The starting design was a helical minibinder of 79 residues that lay with its first and third helices against an ATP-binding protein from Chlorobiales, possibly a single domain of that protein. All structures and all judgements of binding that follow were computed, not measured.

Target sequence: MSDKIRATLTIQSRTGELERARQFVREAALKFGFPPSEAEKIVLATDEACTNVICHGYNSDPTHKIHIAIETNGKSFAVMIDDEGKSYDLRKHVTPDMKKYFEERHRGGLGIKLIRLLVDEIEYAAHGSHNRLTLTKHLPNSDA

Starting design: MSEEEREELERLKIRVRTLGKIAEAEVSPEMAERILEEVDEMMEELGDDIEKKFELLDTAVDILAEAIAKREEEKKKRQ

Folding the sequences together gives this model.
Amino acid sequence: MSDKIRATLTIQSRTGELERARQFVREAALKFGFPPSEAEKIVLATDEACTNVICHGYNSDPTHKIHIAIETNGKSFAVMIDDEGKSYDLRKHVTPDMKKYFEERHRGGLGIKLIRLLVDEIEYAAHGSHNRLTLTKHLPNSDA
Amino acid sequence: MSEEEREELERLKIRVRTLGKIAEAEVSPEMAERILEEVDEMMEELGDDIEKKFELLDTAVDILAEAIAKREEEKKKRQ
Repeated sequence: MSDKIRATLTIQSRTGELERARQFVREAALKFGFPPSEAEKIVLATDEACTNVICHGYNSDPTHKIHIAIETNGKSFAVMIDDEGKSYDLRKHVTPDMKKYFEERHRGGLGIKLIRLLVDEIEYAAHGSHNRLTLTKHLPNSDA
Repeated sequence: MSEEEREELERLKIRVRTLGKIAEAEVSPEMAERILEEVDEMMEELGDDIEKKFELLDTAVDILAEAIAKREEEKKKRQ
């Protein structure tokens, strides 16, 4: 069963707020009809995206805010993460060097490789001082 | 360890736990439990070795993510 969802949440730019974001996305994903394991993929991808904004966009300054919006259409579930921080298109930050990858992970979030595992589509737009990362996951096909 | 290191370590633990739940449901409960138990044991053994703890957790993420990715590829090939 899939319900149409349009919802928003605003969090402060600090890691203590990430549990709010996780619960917001988890509840919406389950209501939309994702099995629990698929919902957790979207939740983790959202968590990583918000971590990237906190660490790279706002340099861990908690006075800034992150806006999370959820929209659904048919079988698609989209999470939009909006910020006004420094532009950081995670799709362009691929590192094949495992040593450098380890050094960067404890300061930021997951690389694009892991996020691509978790969701079906990733879109990024930066206009002036506004950035939007959109993570899209589709409901699995029903089998007979 | 610093507060920043503690927060980062906690984020890595959440990543491992989440991937473990996914792997338990989609790949193998036995494999997921074994990896999570080994991580818990090694985290305790590493004590104050923060760099090794980060390396352990990052490795666990890679192992679990690869297992999930292989299962996803198998599902797509059947479609």

On the first helix, binder R15, T18 and L19 gathered around target L44, and R15 formed a salt bridge with target E48. Binder I22 lay against target E40 and K41, while binder E26 and E72 paired with the charge of K41. On the third helix, binder F54 rested on target H106, binder D58 and D62 formed salt bridges with target R105, and binder I68 met target L117. Each mutant was made from, and compared with, the best design so far, termed the baseline.

The predicted outcome of I14F for engagement of the target was a large improvement. The isoleucine, on the first helix, had only grazed target R22, whereas the phenylalanine lay against target R22, L44 and D47. Its broad ring probably covered a surface, formed by the leucine and the stems of the charged side chains, that isoleucine could not span. Although binder L19 lost touch with target L114, this mutant became the baseline.

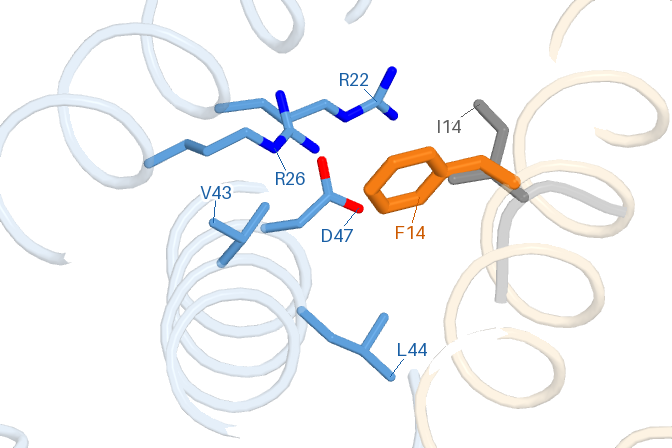
I14F beside target R22, R26, V43, L44 and D47, with the old side chain gray, the new one orange and target residues blue. Here and below, any dashes link polar atoms that lie close in one sampled model; the text counts only contacts that most of the models share.

E8I/K75L was predicted to stabilize the complex. On the first helix, E8 had brushed target H106, and I8 brushed both H106 and R107. Position 75, on the third helix, made no lasting contact as either lysine or leucine. Such small differences did not explain the gain or assign it to either replacement, and both were carried forward.

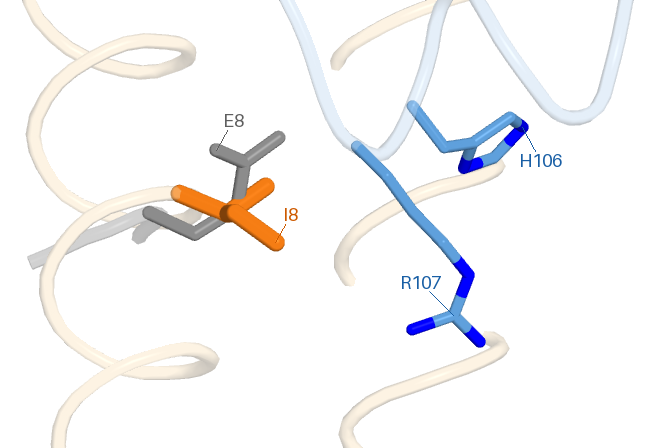
E8I beside target H106 and R107.

Against that baseline, F54N/D58E was computed to bind worse and was set aside. F54 had rested on target H106, but asparagine no longer held that contact. E58 still lay against target R105, yet lacked the aspartate's salt bridge to it and hydrogen bond to H106. Preserving the charge thus did not preserve the interactions, although either replacement on the third helix could have caused the loss.

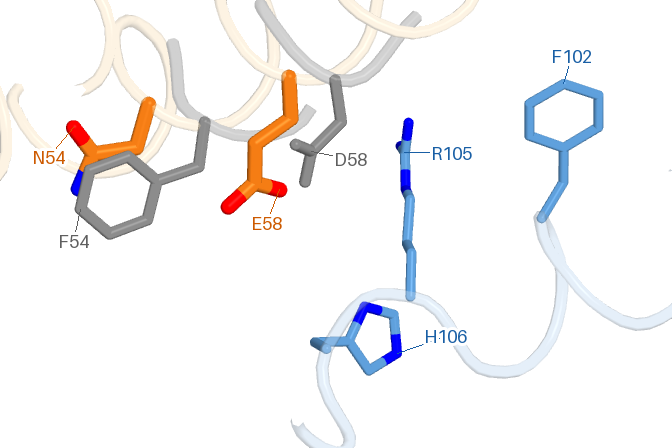
F54N/D58E beside target F102, R105 and H106.

With F14S, affinity for the target was expected to fall sharply, and the phenylalanine was kept. The mutant could not be placed reliably on the target. A small, polar serine presumably left bare the surface of target R22, L44 and D47 that the ring had covered.

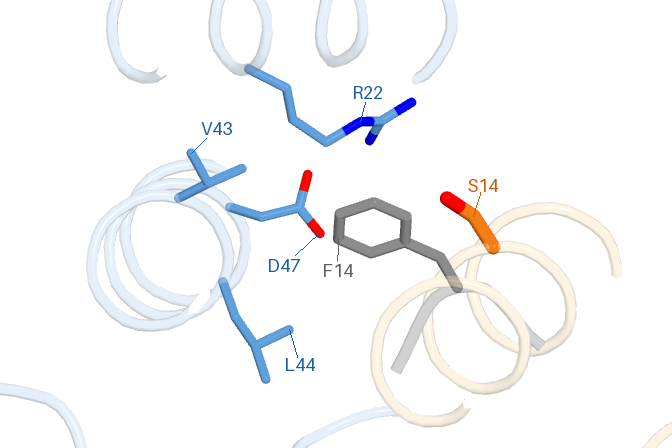
F14S beside target R22, V43, L44 and D47.

Predicted binding after T18I/L19V was greatly reduced, and the pair was dropped. I18 retained the threonine's contacts with target E40 and L44 and added K41, but the shorter V19 left L44 and only skimmed target L114. Binder I22 also lost target E40. The greater bulk at 18 or the shorter reach at 19 may have spoiled the fit of the first helix around L44.

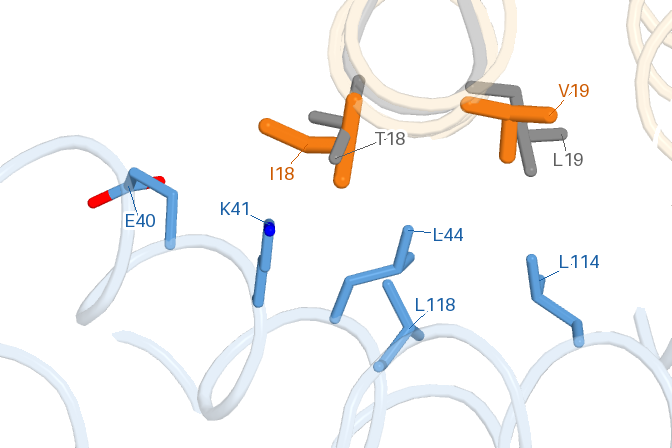
T18I/L19V beside target E40, K41, L44, L114 and L118, with the old binder laid onto the new pose.

R15N/T18P left modelled affinity far below that of the baseline, which was retained. No dependable binding arrangement emerged. R15 had formed a salt bridge with target E48 and touched L110, and asparagine lacked both its charge and its length. Proline, which tends to break helices, replaced a threonine lying against target E40 and L44. Either change might have sufficed.

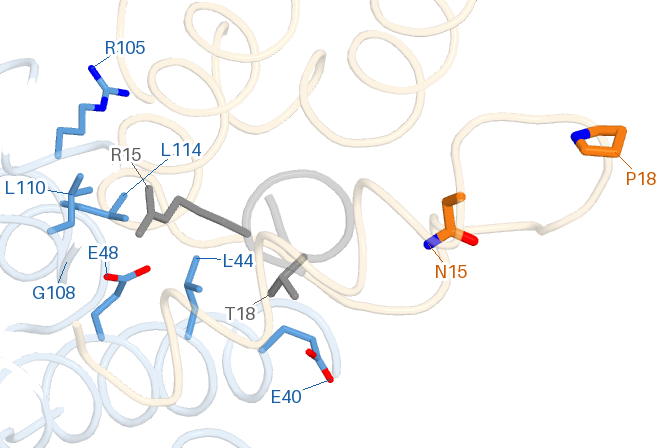
R15N/T18P laid onto the earlier design's pose, beside target E40, L44, E48, R105, G108, L110 and L114.

For D58N, the predicted outcome was essentially no change in engagement, so the aspartate stayed in the baseline. The salt bridge to target R105 and the hydrogen bond to H106 gave way to hydrogen bonding that involved the R105 backbone. A neutral amide, able to donate as well as accept hydrogen bonds, apparently compensated for the lost charge.

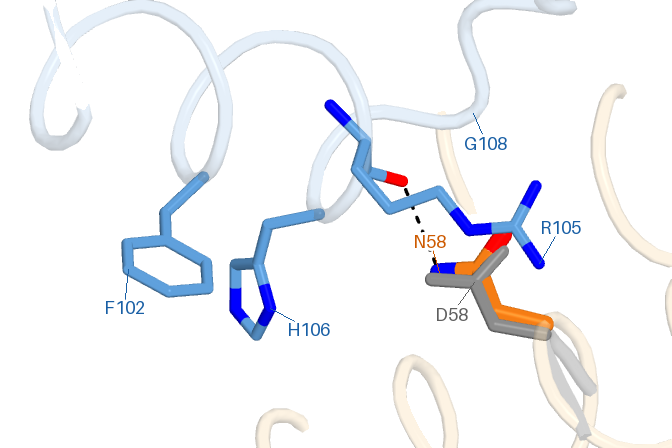
D58N beside target F102, R105, H106 and G108.

F14P/E55K was computed to destabilize the complex severely and was discarded. The model found no convincing placement for the binder. E55, on the third helix, had made no persistent target contact, whereas proline removed the ring from target R22, L44 and D47 and could distort the first helix. F14P was therefore the likelier cause, though it was not tested alone.

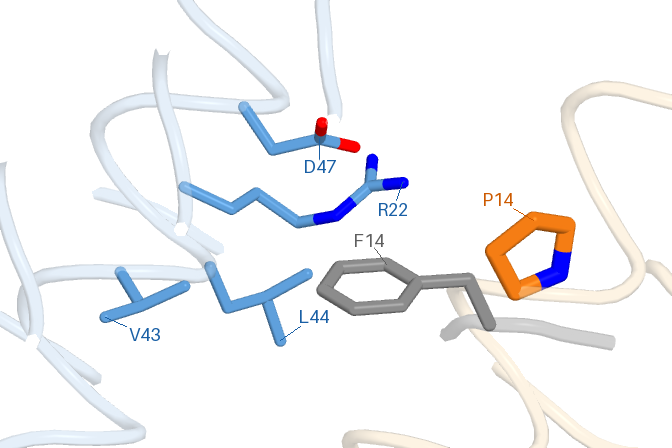
F14P beside target R22, V43, L44 and D47.

Relative to the baseline, T18H was predicted to be far worse, and the threonine was kept. This single replacement left the binder without a credible position on the target. Threonine had fitted against target E40 and L44, and the larger, rigid imidazole probably could not be accommodated there. That reading also agreed with the loss seen in the mutant carrying the bulkier isoleucine.

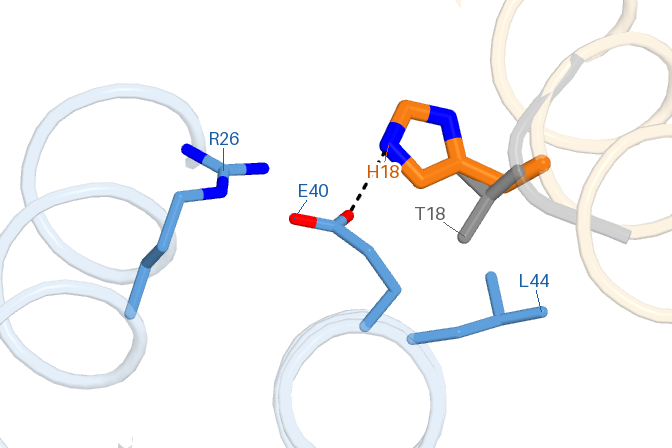
T18H beside target R26, E40 and L44.

With D58N/V61T, affinity was expected to increase, and the mutant became the baseline. N58 exchanged the salt bridge for hydrogen bonds to the backbone of target R105 and H106. One turn along the third helix, V61 had scarcely reached R105, whereas T61 sat against target L114. Binder R15 gained contact with target L44 and a hydrogen bond to the G108 backbone, and binder E51 gained one to target H106. Since D58N alone had been neutral, the benefit appeared to come from V61T, at least alongside N58, perhaps through a subtle reseating of both helices.

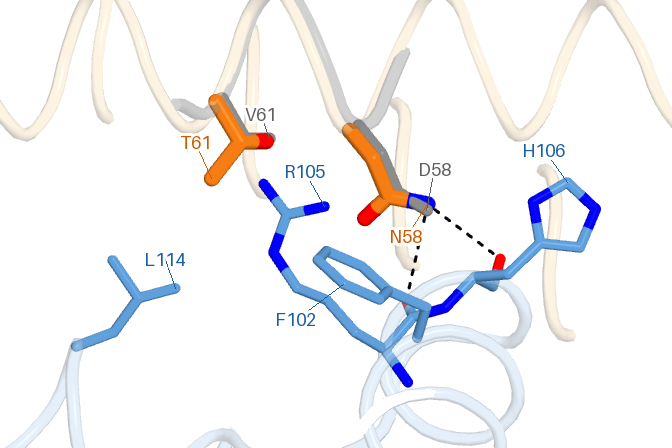
D58N/V61T beside target F102, R105, H106 and L114.

Binding after I22T was greatly reduced in the prediction, and the isoleucine remained. It had lain along target E40 and K41, while threonine made only glancing contact with K41. Binder F14 picked up target V43, but binder K21 lost target E40 and binder R15 lost target L114. The hydrocarbon stems of E40 and K41 seemed to need a longer, nonpolar partner despite their charged tips.

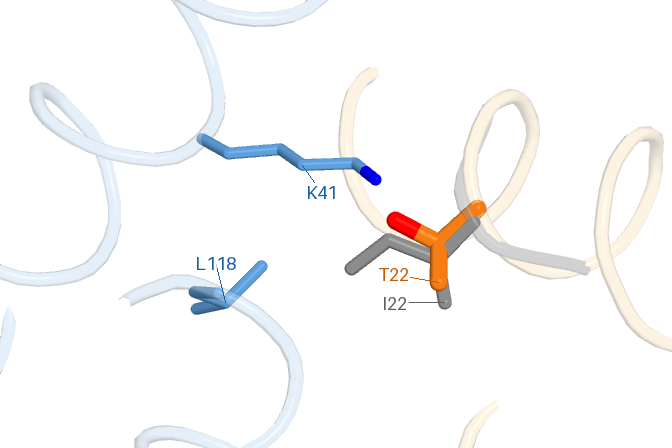
I22T beside target K41 and L118, with the old binder laid onto the new pose.

F14Y/T61Y had a predicted affinity far below the baseline's and was not adopted. Y14 kept the ring's contacts with target R22, L44 and D47, and Y61 touched target L110 and L114 and hydrogen-bonded to E48. However, the binder shifted, and its R11 lost a hydrogen bond to the target G108 backbone while its R15 left target L114. The much larger residue at 61 may have forced this movement, although the added hydroxyl at 14 could not be excluded.

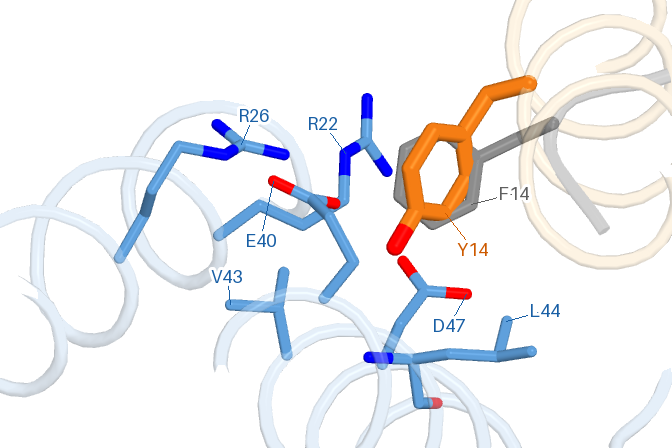
F14Y beside target R22, R26, E40, V43, L44 and D47.

The computed outcome of K13M/K52R was no appreciable change in engagement, and neither replacement was kept. These positions, on the first and third helices respectively, had no sustained target contact before or after. Contacts elsewhere varied, with binder R15 gaining target L110 and binder T61 losing target L114, to no evident net effect.

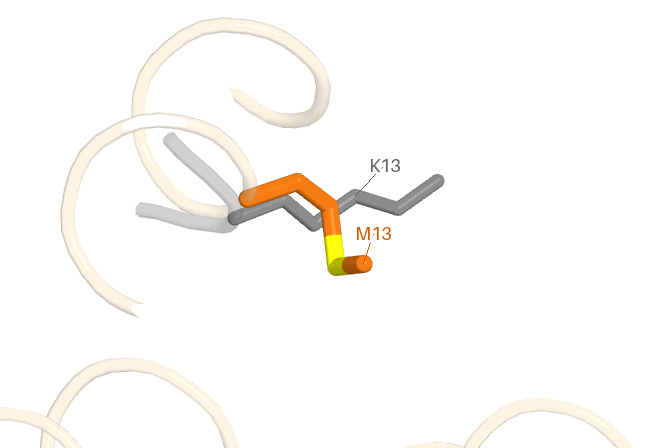
K13M, with no target residue close enough to be drawn.

E51D was predicted to leave the stability of the complex about unchanged, so the glutamate was retained. The shorter aspartate preserved the hydrogen bond from the third helix to target H106, suggesting that either carboxylate could serve. Elsewhere, binder R11 gained a salt bridge with target E48, while binder E72 came near the like charge of target E38.

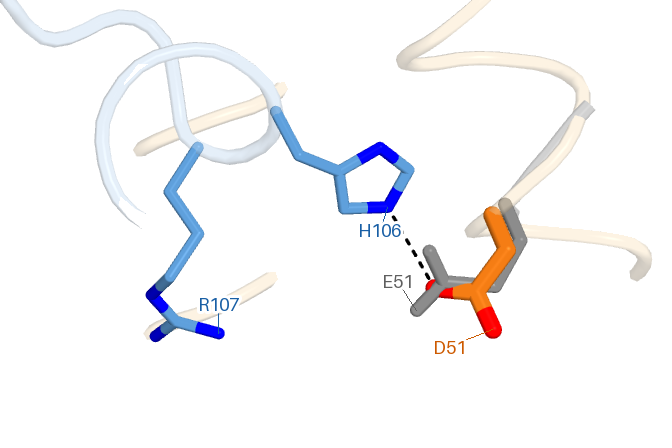
E51D beside target H106 and R107.

Compared with the baseline, R11N/I22Y was modelled as far worse and was rejected. R11 had lain against target T51 and hydrogen-bonded to the G108 backbone, whereas N11 touched target T15 and hydrogen-bonded to R22. Y22 kept target K41 but traded E40 for L118, and binder T18 also lost E40. With substitutions near both ends, the first helix appeared to settle differently, and neither replacement could be singled out.

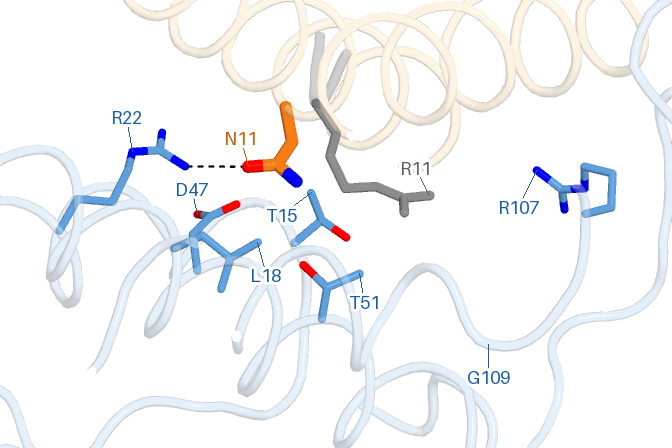
R11N beside target T15, L18, R22, D47, T51, R107 and G109.

With E51M/T61V, affinity was expected to decrease, and the baseline stood. Methionine gave up the hydrogen bond to target H106, and valine left target L114 for a faint contact with L110. Binder R11 also lost its bond to the target G108 backbone. The result fitted the earlier advantage of threonine at 61, though the loss of a polar group at 51 may have contributed.

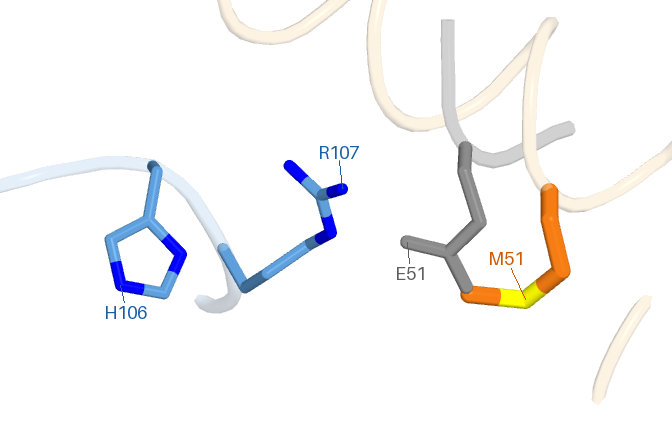
E51M beside target H106 and R107.

Predicted binding after E7Q/A65L was reduced, and the pair was not carried forward. Q7, on the first helix, kept the hydrogen bond to target T15. On the third helix, L65 pressed against target L114 and L117, which alanine had only grazed. Yet binder R11 and N58 lost their hydrogen bonds to the backbone of target G108 and R105, respectively. The leucine may have propped the binder away from these sites, although the lost charge at 7 was not assessed separately.

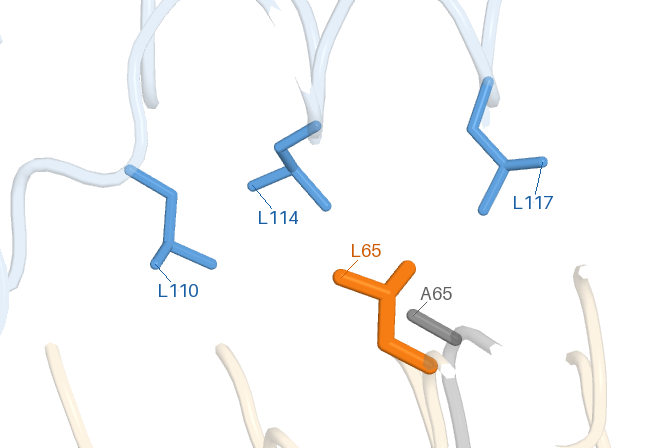
A65L beside target L110, L114 and L117.

F14W/N58I had a lower computed affinity than the baseline and was set aside. W14 retained target R22, L44 and D47 and added V43. I58 lay against target F102 and R105 and hydrogen-bonded through its backbone to R105, but lacked the amide that had bonded to the target backbone. Binder R11 gained salt bridges with target D47 and E48 while approaching the like charge of R22, and binder E7 and R15 lost hydrogen bonds to target T15 and G108. The larger ring or the missing amide could have been responsible.

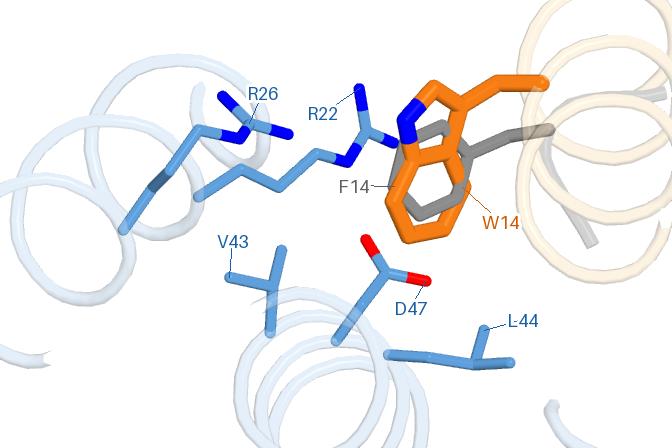
F14W beside target R22, R26, V43, L44 and D47.

The best design overall was therefore E8I/I14F/D58N/V61T/K75L. It was predicted to bind far better than the starting design, and its interface was modelled with confidence.

Final design: MSEEEREILERLKFRVRTLGKIAEAEVSPEMAERILEEVDEMMEELGDDIEKKFELLNTATDILAEAIAKREEELKKRQ

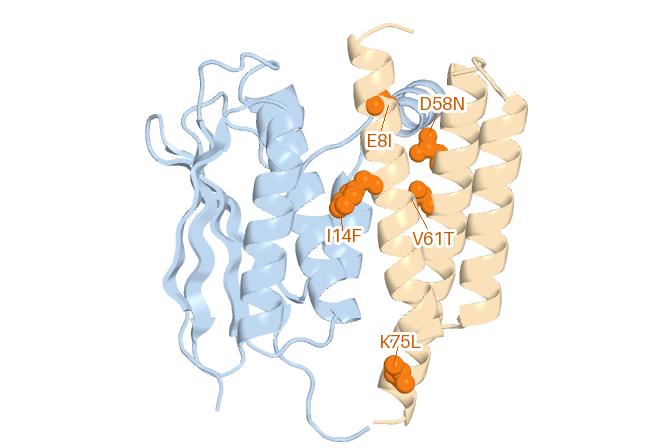
The final complex, with the target pale blue, the binder pale orange and the side chains that differ from the start shown as orange spheres.

Taken together, the predictions favored a first helix fitted closely around target L44. Its clearest requirements were phenylalanine at binder position 14, spanning target R22, L44 and D47, a compact threonine at 18, and a nonpolar isoleucine at 22 along target E40 and K41. Binder R11 and R15, which reached the target G108 backbone and, for R15, the charge of E48, also appeared worth keeping, as did L19, although these were changed only in pairs.

On the third helix, the predictions favored threonine at 61 against target L114, asparagine at 58 for the backbone of target R105 and H106, and either carboxylate at 51 for H106, with F54 retained beside it. They disfavored serine at 14, histidine at 18 and threonine at 22, along with mutants carrying proline in the first helix or added bulk at 61 or 65. New contacts often came with lower predicted affinity when existing hydrogen bonds to the target backbone were lost, so this surface seemed to reward a precise fit more than larger side chains.